Fitting a minibinder to a bacterial putative pre-16S rRNA nuclease

A glycine lies exposed midway along a helix of this target, a bacterial putative pre-16S rRNA nuclease. With no side chain, it leaves the backbone open to a partner, here an 80-residue minibinder. All structures and binding effects described below are computed, and none has been measured.

Target sequence: MRVLAADIGTVRLGLAVSDPLGLTAQPLPTQPAGSVKQQCRAILGVALGYENGPERGRVSTIVIGHPVKLDGTKSEMTERAEECARVLAEYIRQQFSRAIDILVWDERLTSVAAEQALLGAQVKRRERRERRDQVAAQLILENYLESRRMAAQ

Starting binder: QEEAAEAEAEAFEKLLKKLKEQIDKKAEEVEEAAEKGDKKVEELEQELDQLLFLFGFFLAAFQNFLEFFRRNRRRRRRRQ

Backbone model:
Amino acid sequence: MRVLAADIGTVRLGLAVSDPLGLTAQPLPTQPAGSVKQQCRAILGVALGYENGPERGRVSTIVIGHPVKLDGTKSEMTERAEECARVLAEYIRQQFSRAIDILVWDERLTSVAAEQALLGAQVKRRERRERRDQVAAQLILENYLESRRMAAQ
Amino acid sequence: QEEAAEAEAEAFEKLLKKLKEQIDKKAEEVEEAAEKGDKKVEELEQELDQLLFLFGFFLAAFQNFLEFFRRNRRRRRRRQ
Repeated sequence: MRVLAADIGTVRLGLAVSDPLGLTAQPLPTQPAGSVKQQCRAILGVALGYENGPERGRVSTIVIGHPVKLDGTKSEMTERAEECARVLAEYIRQQFSRAIDILVWDERLTSVAAEQALLGAQVKRRERRERRDQVAAQLILENYLESRRMAAQ
Repeated sequence: QEEAAEAEAEAFEKLLKKLKEQIDKKAEEVEEAAEKGDKKVEELEQELDQLLFLFGFFLAAFQNFLEFFRRNRRRRRRRQ
């Protein structure tokens, strides 16, 4: 089953999805962020789209980036991520006949890793900012998948 | 059959592109209405919500379609 990751933003919503075996991550097109509810609706749409397909390709887990400051304190973005998790859980409970795990996931180092990955790809500065949101969601998902692999060993 | 699959892929791409354009336009309309205090903001937000949902839904459907096409291609090669 797939894992879906989201990077909740004020300007753009970053999205990434795994293969059906949960081994690799790929980015999805970013969308305008809007309100927390609007971002949750976008995430719900992706999850239901996969739910309408083969069972092995359905979403089992949704991972929401948790942007805690490096000193561990919360920000407005932290509160938005936590609100998204609550709202999305309610939408899933109403519209799915099965449980989907919804996790918040530490992303304190993903912005640095995203910048380093884009520099390796020789992307222009303006393009780096726009693509950082896509890469950030993918890195959140990769970090989660690696952590899950390590726990299973 | 390959021609039919290519036509279906093009249909998905056209639909997603159209939805993306509608999302971008509707998001601007919501922002403008909110700045003006227009009472239509709630209606515009509901329309944006539906567009965002549909985009995600068909994006996932397109990914499933592409994966099915790649799997069938591998099966044909193994028979040769």

That glycine is the target's Gly45. The binder's second helix crosses it and the nearby Gly49, running from target Gln38 and Arg41 toward Tyr50 and Arg2. Each variant is built on the best design so far, called the reference, and compared with it. Swaps are always in the binder, on its second helix unless stated otherwise.

Binder Phe55 rests against target Pro29 and Gln31. Does F55V make the binder less effective? Yes, far less in the prediction, which finds no reliable placement for it. Valine is short and a poor helix former, and it probably cannot reach the loop that the ring covers.

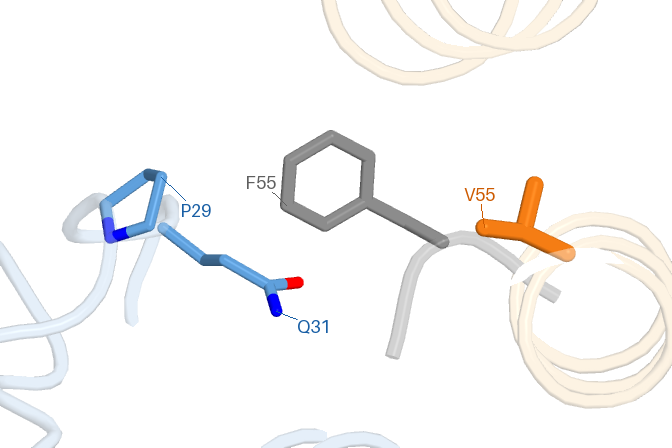
F55V laid onto the reference pose beside target Pro29 and Gln31, with the old side chain gray, the new one orange and target residues blue. Each close-up shows one of several predicted models, with close polar atoms joined by dashes; the discussion ignores those that don't recur across predictions.

Binder Phe53 lies across target Arg41, Leu44, Gly45 and Leu48. Is F53L harmful or helpful? Helpful to predicted binding, and this variant becomes the reference. Leu53 keeps only the contact with target Leu44, while the binder's own Leu48 now meets target Gln38. A smaller hydrophobic side chain may let the helices settle together more comfortably, even though it touches less.

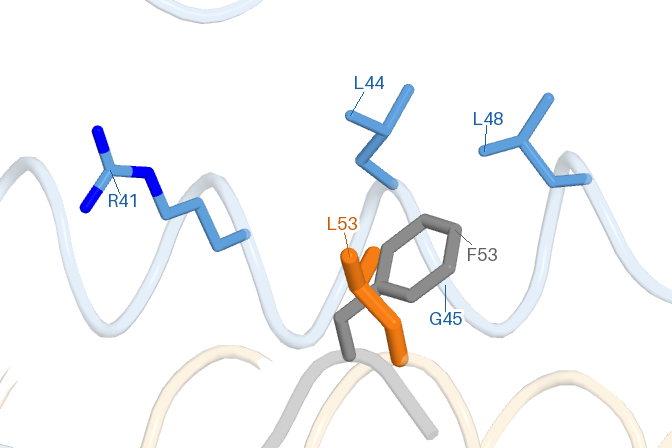
F53L beside target Arg41, Leu44, Gly45 and Leu48.

Asp24, on the binder's first helix, forms a salt bridge with target Arg12. Binder Phe55 covers target Pro29 and Gln31, and binder Ala60 sits against target Gly49 and Tyr50. True or false: D24H + F55Y + A60V would favor binding? False; it is predicted to disfavor binding strongly, and no dependable complex emerges. Losing the charge pair or crowding position 60 could be responsible, but the swaps are not separated here.

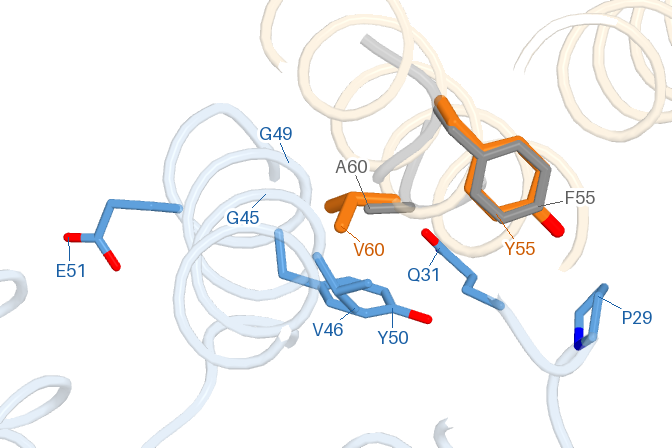
A60V and F55Y laid onto the reference pose near target Pro29, Gln31, Gly49 and Tyr50.

Binder Gly56 only grazes target Gly45, Val46 and Gly49. Would G56N tighten or loosen the grip? Loosen it greatly, in the modelling, leaving the binder's position uncertain. Light contact need not mean spare room: the helices may pass too closely here to accommodate asparagine.

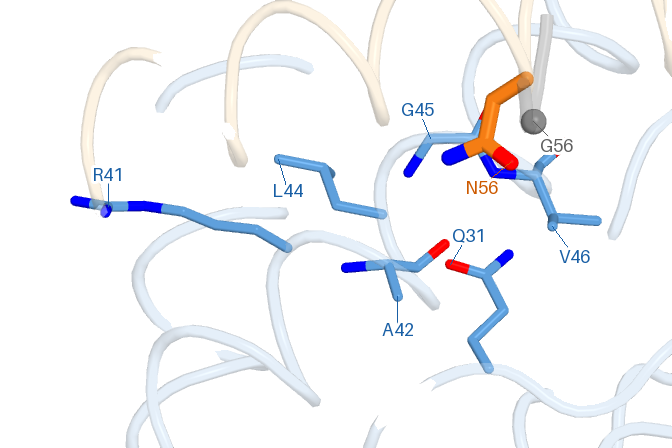
G56N laid onto the reference pose near target Ala42, Gly45 and Val46.

Binder Glu67 pairs with the positive charge of target Arg2 and leans on Pro20. Does E67I render the binder less effective? Yes, predicted binding falls sharply, with no convincing pose. Isoleucine cannot form a salt bridge, which suggests that this charge pair helps anchor the helix.

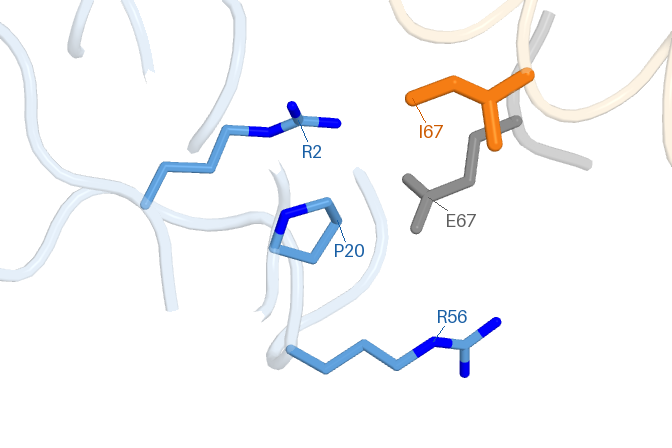
E67I beside target Arg2, Pro20 and Arg56.

Ile23, on the binder's first helix, touches target Pro32. Binder Leu52 meets target Gln38 and Ala42, while binder Gln63 hydrogen-bonds to target Gln26 and lies against Tyr50. Is I23N + L52I + Q63H harmful or helpful? Very harmful, the prediction suggests, and the binder has no clear seat. A hydrophobic contact turns polar, a branch moves nearer the backbone and an amide becomes a ring, so the cause remains open.

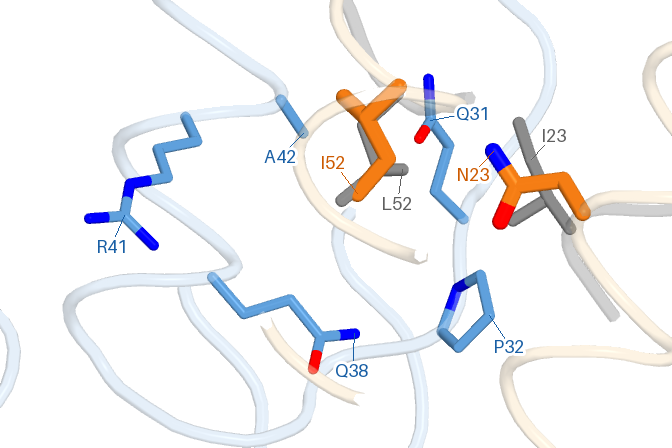
L52I and I23N laid onto the reference pose near target Pro32, Gln38 and Ala42.

Binder Ala60 tucks its methyl group against target Gly49 and Tyr50. True or false: A60Y would favor binding? False; computed binding is much poorer, and no trustworthy arrangement appears. A site pressed against a glycine's backbone probably lacks the depth for a tyrosine ring.

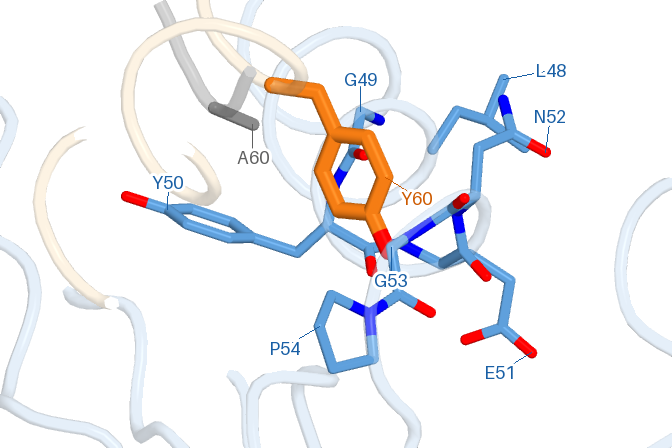
A60Y laid onto the reference pose near target Gly49, Tyr50 and Asn52.

Binder Leu53 contacts target Leu44, and binder Arg71 sits near another positive charge, target Arg56. Would L53F + R71E tighten or loosen the grip? Loosen it, by prediction, so the reference stays. Glu71 forms a salt bridge with target Arg56 and Phe53 reaches target Leu44, Gly45 and Leu48, but binder Leu48 loses target Gln38. Undoing the helpful F53L is the likely cost, and the new charge pair does not appear to repay it.

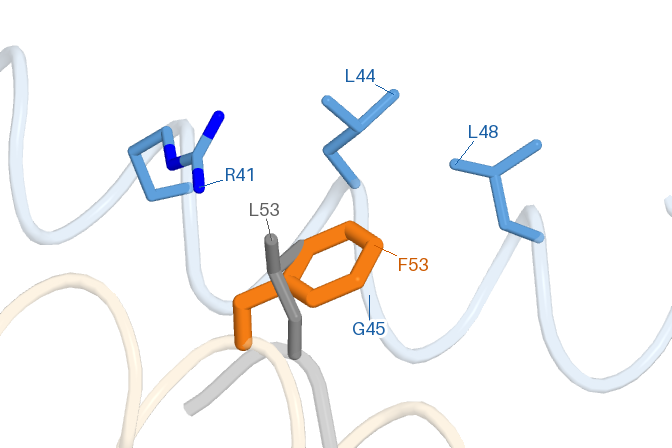
L53F beside target Arg41, Leu44, Gly45 and Leu48.

Binder Asp49 lies against target Arg41 in a salt bridge, and binder Gln63 engages target Gln26 and Tyr50. Does D49S + Q63M make the binder less effective? Yes, much less as modelled, with no settled pose. Serine lacks the charge and methionine lacks the hydrogen-bonding amide, and either loss could matter.

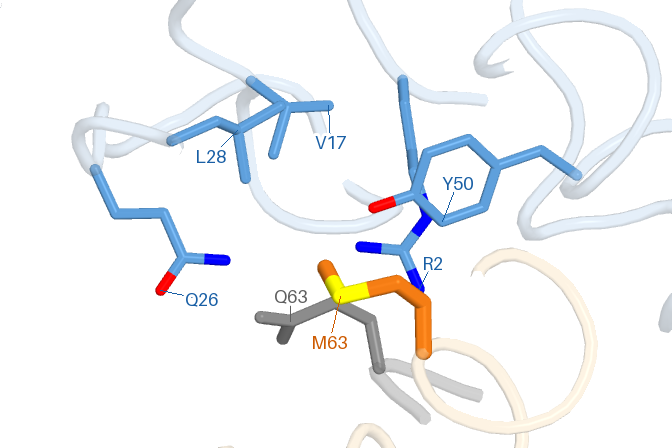
Q63M laid onto the reference pose near target Gln26, Leu28 and Tyr50.

Binder Ala61 has no lasting contact with the target, while binder Asn64 hydrogen-bonds to target Arg2. Is A61Q + N64I harmful or helpful? Helpful, according to the prediction, and both swaps join F53L in the reference. Gln61 hydrogen-bonds to the backbone of target Gly49 and Asn52, and Ile64 settles on target Tyr50 and Pro54. Binder Ala60 also gains target Val46, and binder Gln63 gains target Leu28. An amide suits exposed backbone at a helix end, and a hydrophobic side chain suits tyrosine and proline rings, so either swap or both may contribute.

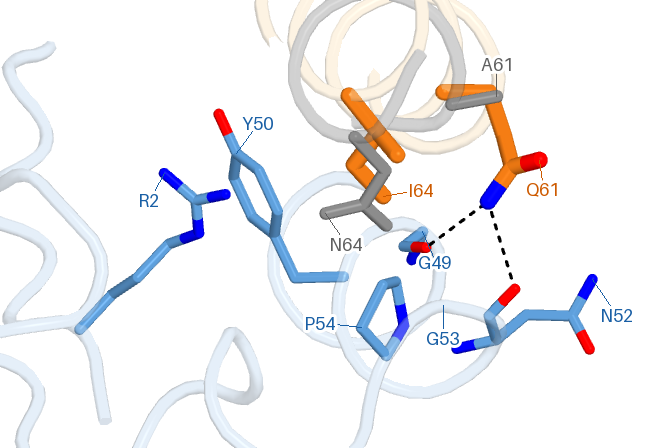
N64I and A61Q beside target Arg2, Gly49, Tyr50, Asn52 and Pro54.

Glu21, on the binder's first helix, makes no consistent target contact, and binder Gly56 now brushes target Gln31, Ala42, Gly45 and Val46. True or false: E21K + G56N would favor binding? False; predicted binding is far weaker. Lys21 likewise finds no partner. Asn56 hydrogen-bonds to target Gln31 and presses on Ala42, Gly45 and Val46, but binder Leu53 loses its hold on target Leu44 and Gly45. Asparagine may act as a wedge, gaining contacts at a neighbor's expense.

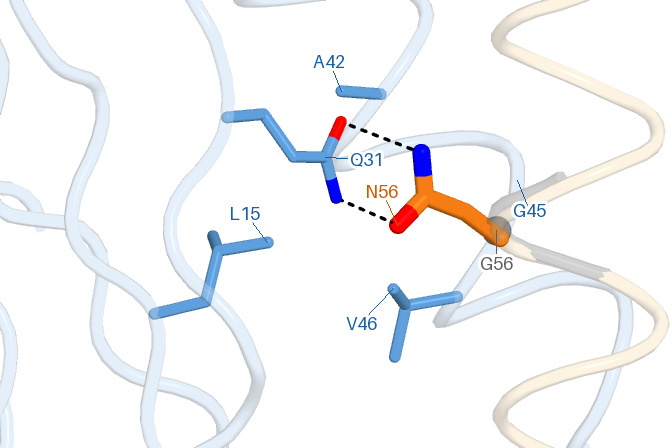
G56N beside target Gln31, Ala42, Gly45 and Val46.

In this reference, binder Asp49 rests on target Arg41, with binder Gly56 skimming the surface around target Gly45. Would D49E + G56N tighten or loosen the grip? Loosen it severely, as computed, and the binder cannot be placed reliably. G56N does similar damage alone, so this says little about glutamate at 49.

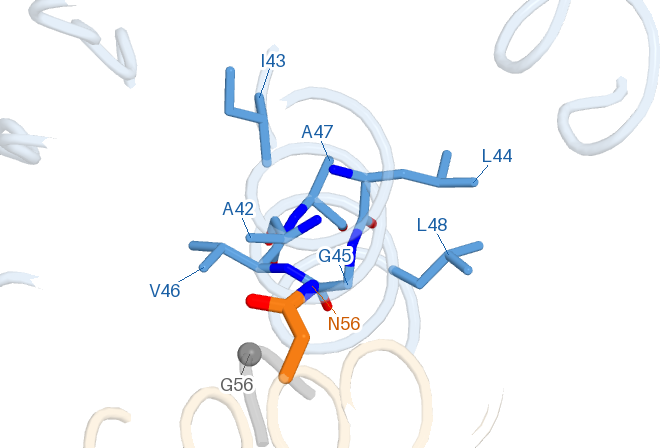
G56N laid onto the reference pose near target Ala42, Leu44, Gly45 and Val46.

Phe12, on the binder's first helix, has no regular target partner. Binder Asp49 touches target Arg41, and binder Phe55 touches target Gln31. Does F12Y + D49E + F55Y render the binder less effective? No, it is predicted to be more effective, and all three swaps enter the reference. Glu49 forms a salt bridge with target Arg41 and lies along Lys37 and Gln38 too. Tyr55 keeps target Gln31, Tyr12 remains unengaged, and binder Leu53 loses target Gly45. Glutamate's longer reach is a plausible explanation, though it is not isolated. Tyrosine is evidently acceptable at 55 here, which shifts suspicion for the earlier loss toward D24H or A60V.

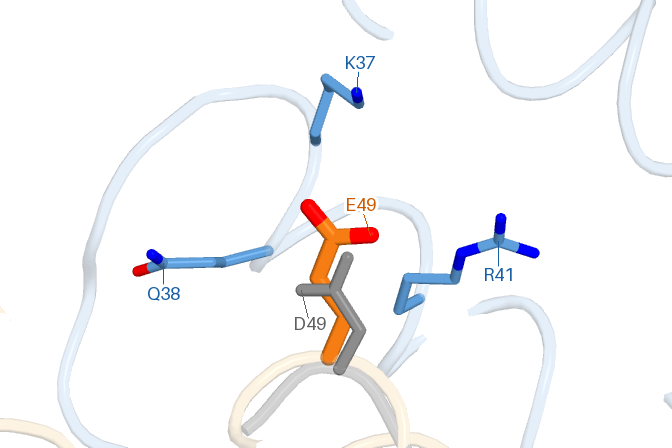
D49E beside target Lys37, Gln38 and Arg41.

Binder Phe57 shares a backbone hydrogen bond with target Gly45 and covers target Leu48, Gly49 and Asn52. Is F57Y harmful or helpful? Neither, apparently: predicted binding is about the same, and the reference keeps phenylalanine. Tyr57 preserves those contacts and adds a hydrogen bond to target Asn52, which may merely replace one with water.

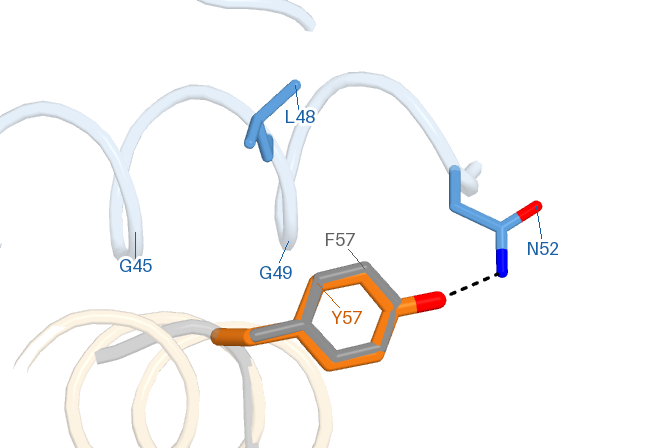
F57Y beside target Gly45, Leu48, Gly49 and Asn52.

Binder Gln61 bonds to the backbone of target Gly49 and Asn52, and binder Ile64 lies on target Tyr50 and Pro54. True or false: Q61N + I64S would favor binding? False; it is expected to disfavor binding heavily. Asn61 scarcely reaches target Gly49, and Ser64 only brushes target Tyr50. Both seem too short for the job, though their shares of the loss are unknown.

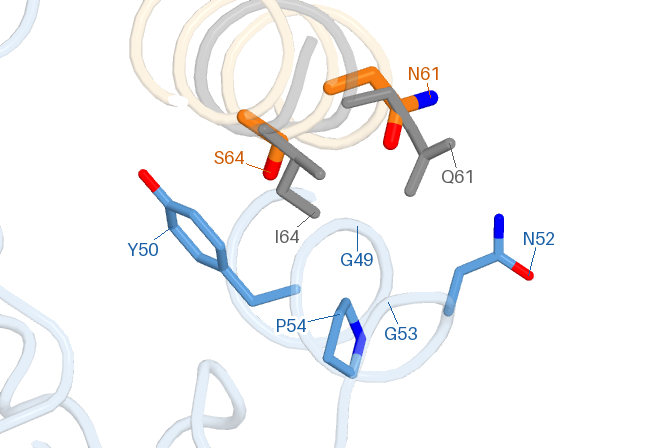
I64S and Q61N beside target Gly49, Tyr50, Asn52 and Pro54.

Binder Leu54 has no stable target contact, binder Gly56 grazes target Ala42, Gly45 and Val46, and binder Phe57 meets target Gly45, Leu48, Gly49 and Asn52. Would L54T + G56N + F57Y tighten or loosen the grip? Loosen it greatly, in a prediction that yields no credible pose. Crowding at 56 is the leading suspect, although threonine could also weaken the helix.

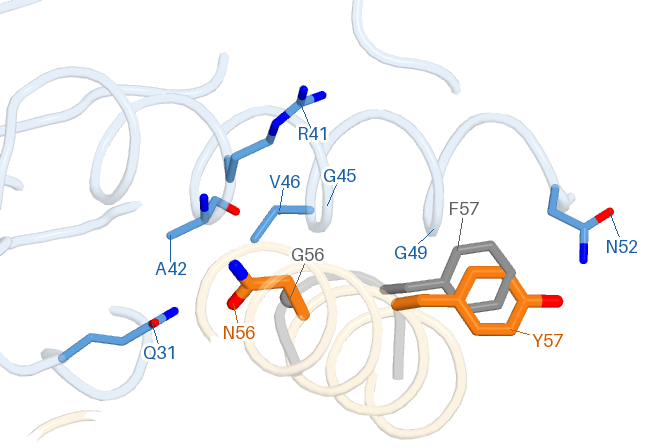
F57Y and G56N laid onto the reference pose near target Ala42, Gly45, Gly49 and Asn52.

With binder Gly56 and Phe57 starting from those same contacts and Leu54 left in place, does G56N + F57Y make the binder less effective? Yes, far less by prediction, again without a dependable pose. Since F57Y alone is roughly neutral, asparagine is the probable cause.

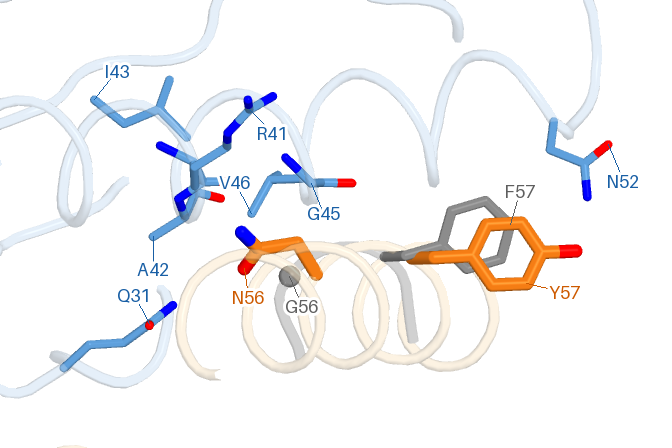
F57Y and G56N laid onto the reference pose near target Gln31, Gly45, Val46 and Asn52.

The best design overall carries F12Y + D49E + F53L + F55Y + A61Q + N64I. It is predicted to bind far better than the starting binder, and its interface is modelled with confidence.

Final binder: QEEAAEAEAEAYEKLLKKLKEQIDKKAEEVEEAAEKGDKKVEELEQELEQLLLLYGFFLAQFQIFLEFFRRNRRRRRRRQ

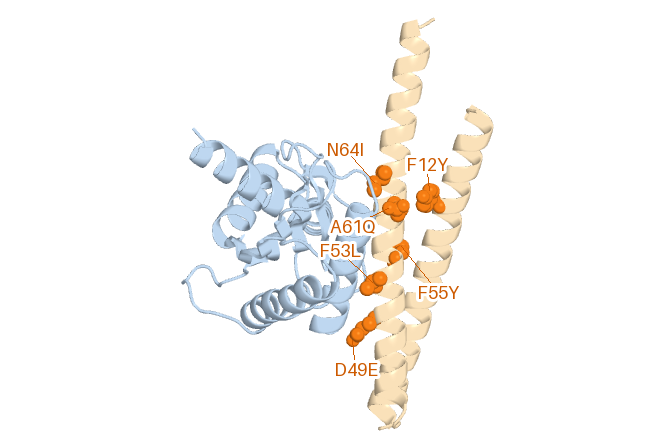
The whole final complex, with the target pale blue, the binder pale orange and side chains that differ from the start as orange spheres.

For this target, the predictions favor a binder helix with small residues at the center of its contact face. Gly56 and Ala60 face the target helix around Gly45 and Gly49. Around them, leucine is preferred to phenylalanine at 53, while either phenylalanine or tyrosine serves at 55 and 57. Binder Leu48, Leu52, Leu59 and Gln63 add further packing, though none is tested alone.

Toward the ends, the favored design sets Glu49 against target Arg41 and Glu67 against target Arg2. It also combines a long amide at 61, reaching the target's backbone, with a hydrophobic side chain at 64, covering target Tyr50 and Pro54. The predictions argue against asparagine at 56, a bulky ring at 60, valine at 55, a hydrophobic replacement for the acid at 67, and shortening 61 and 64 together. Added contacts appear worthwhile only when they preserve the close fit between the helices.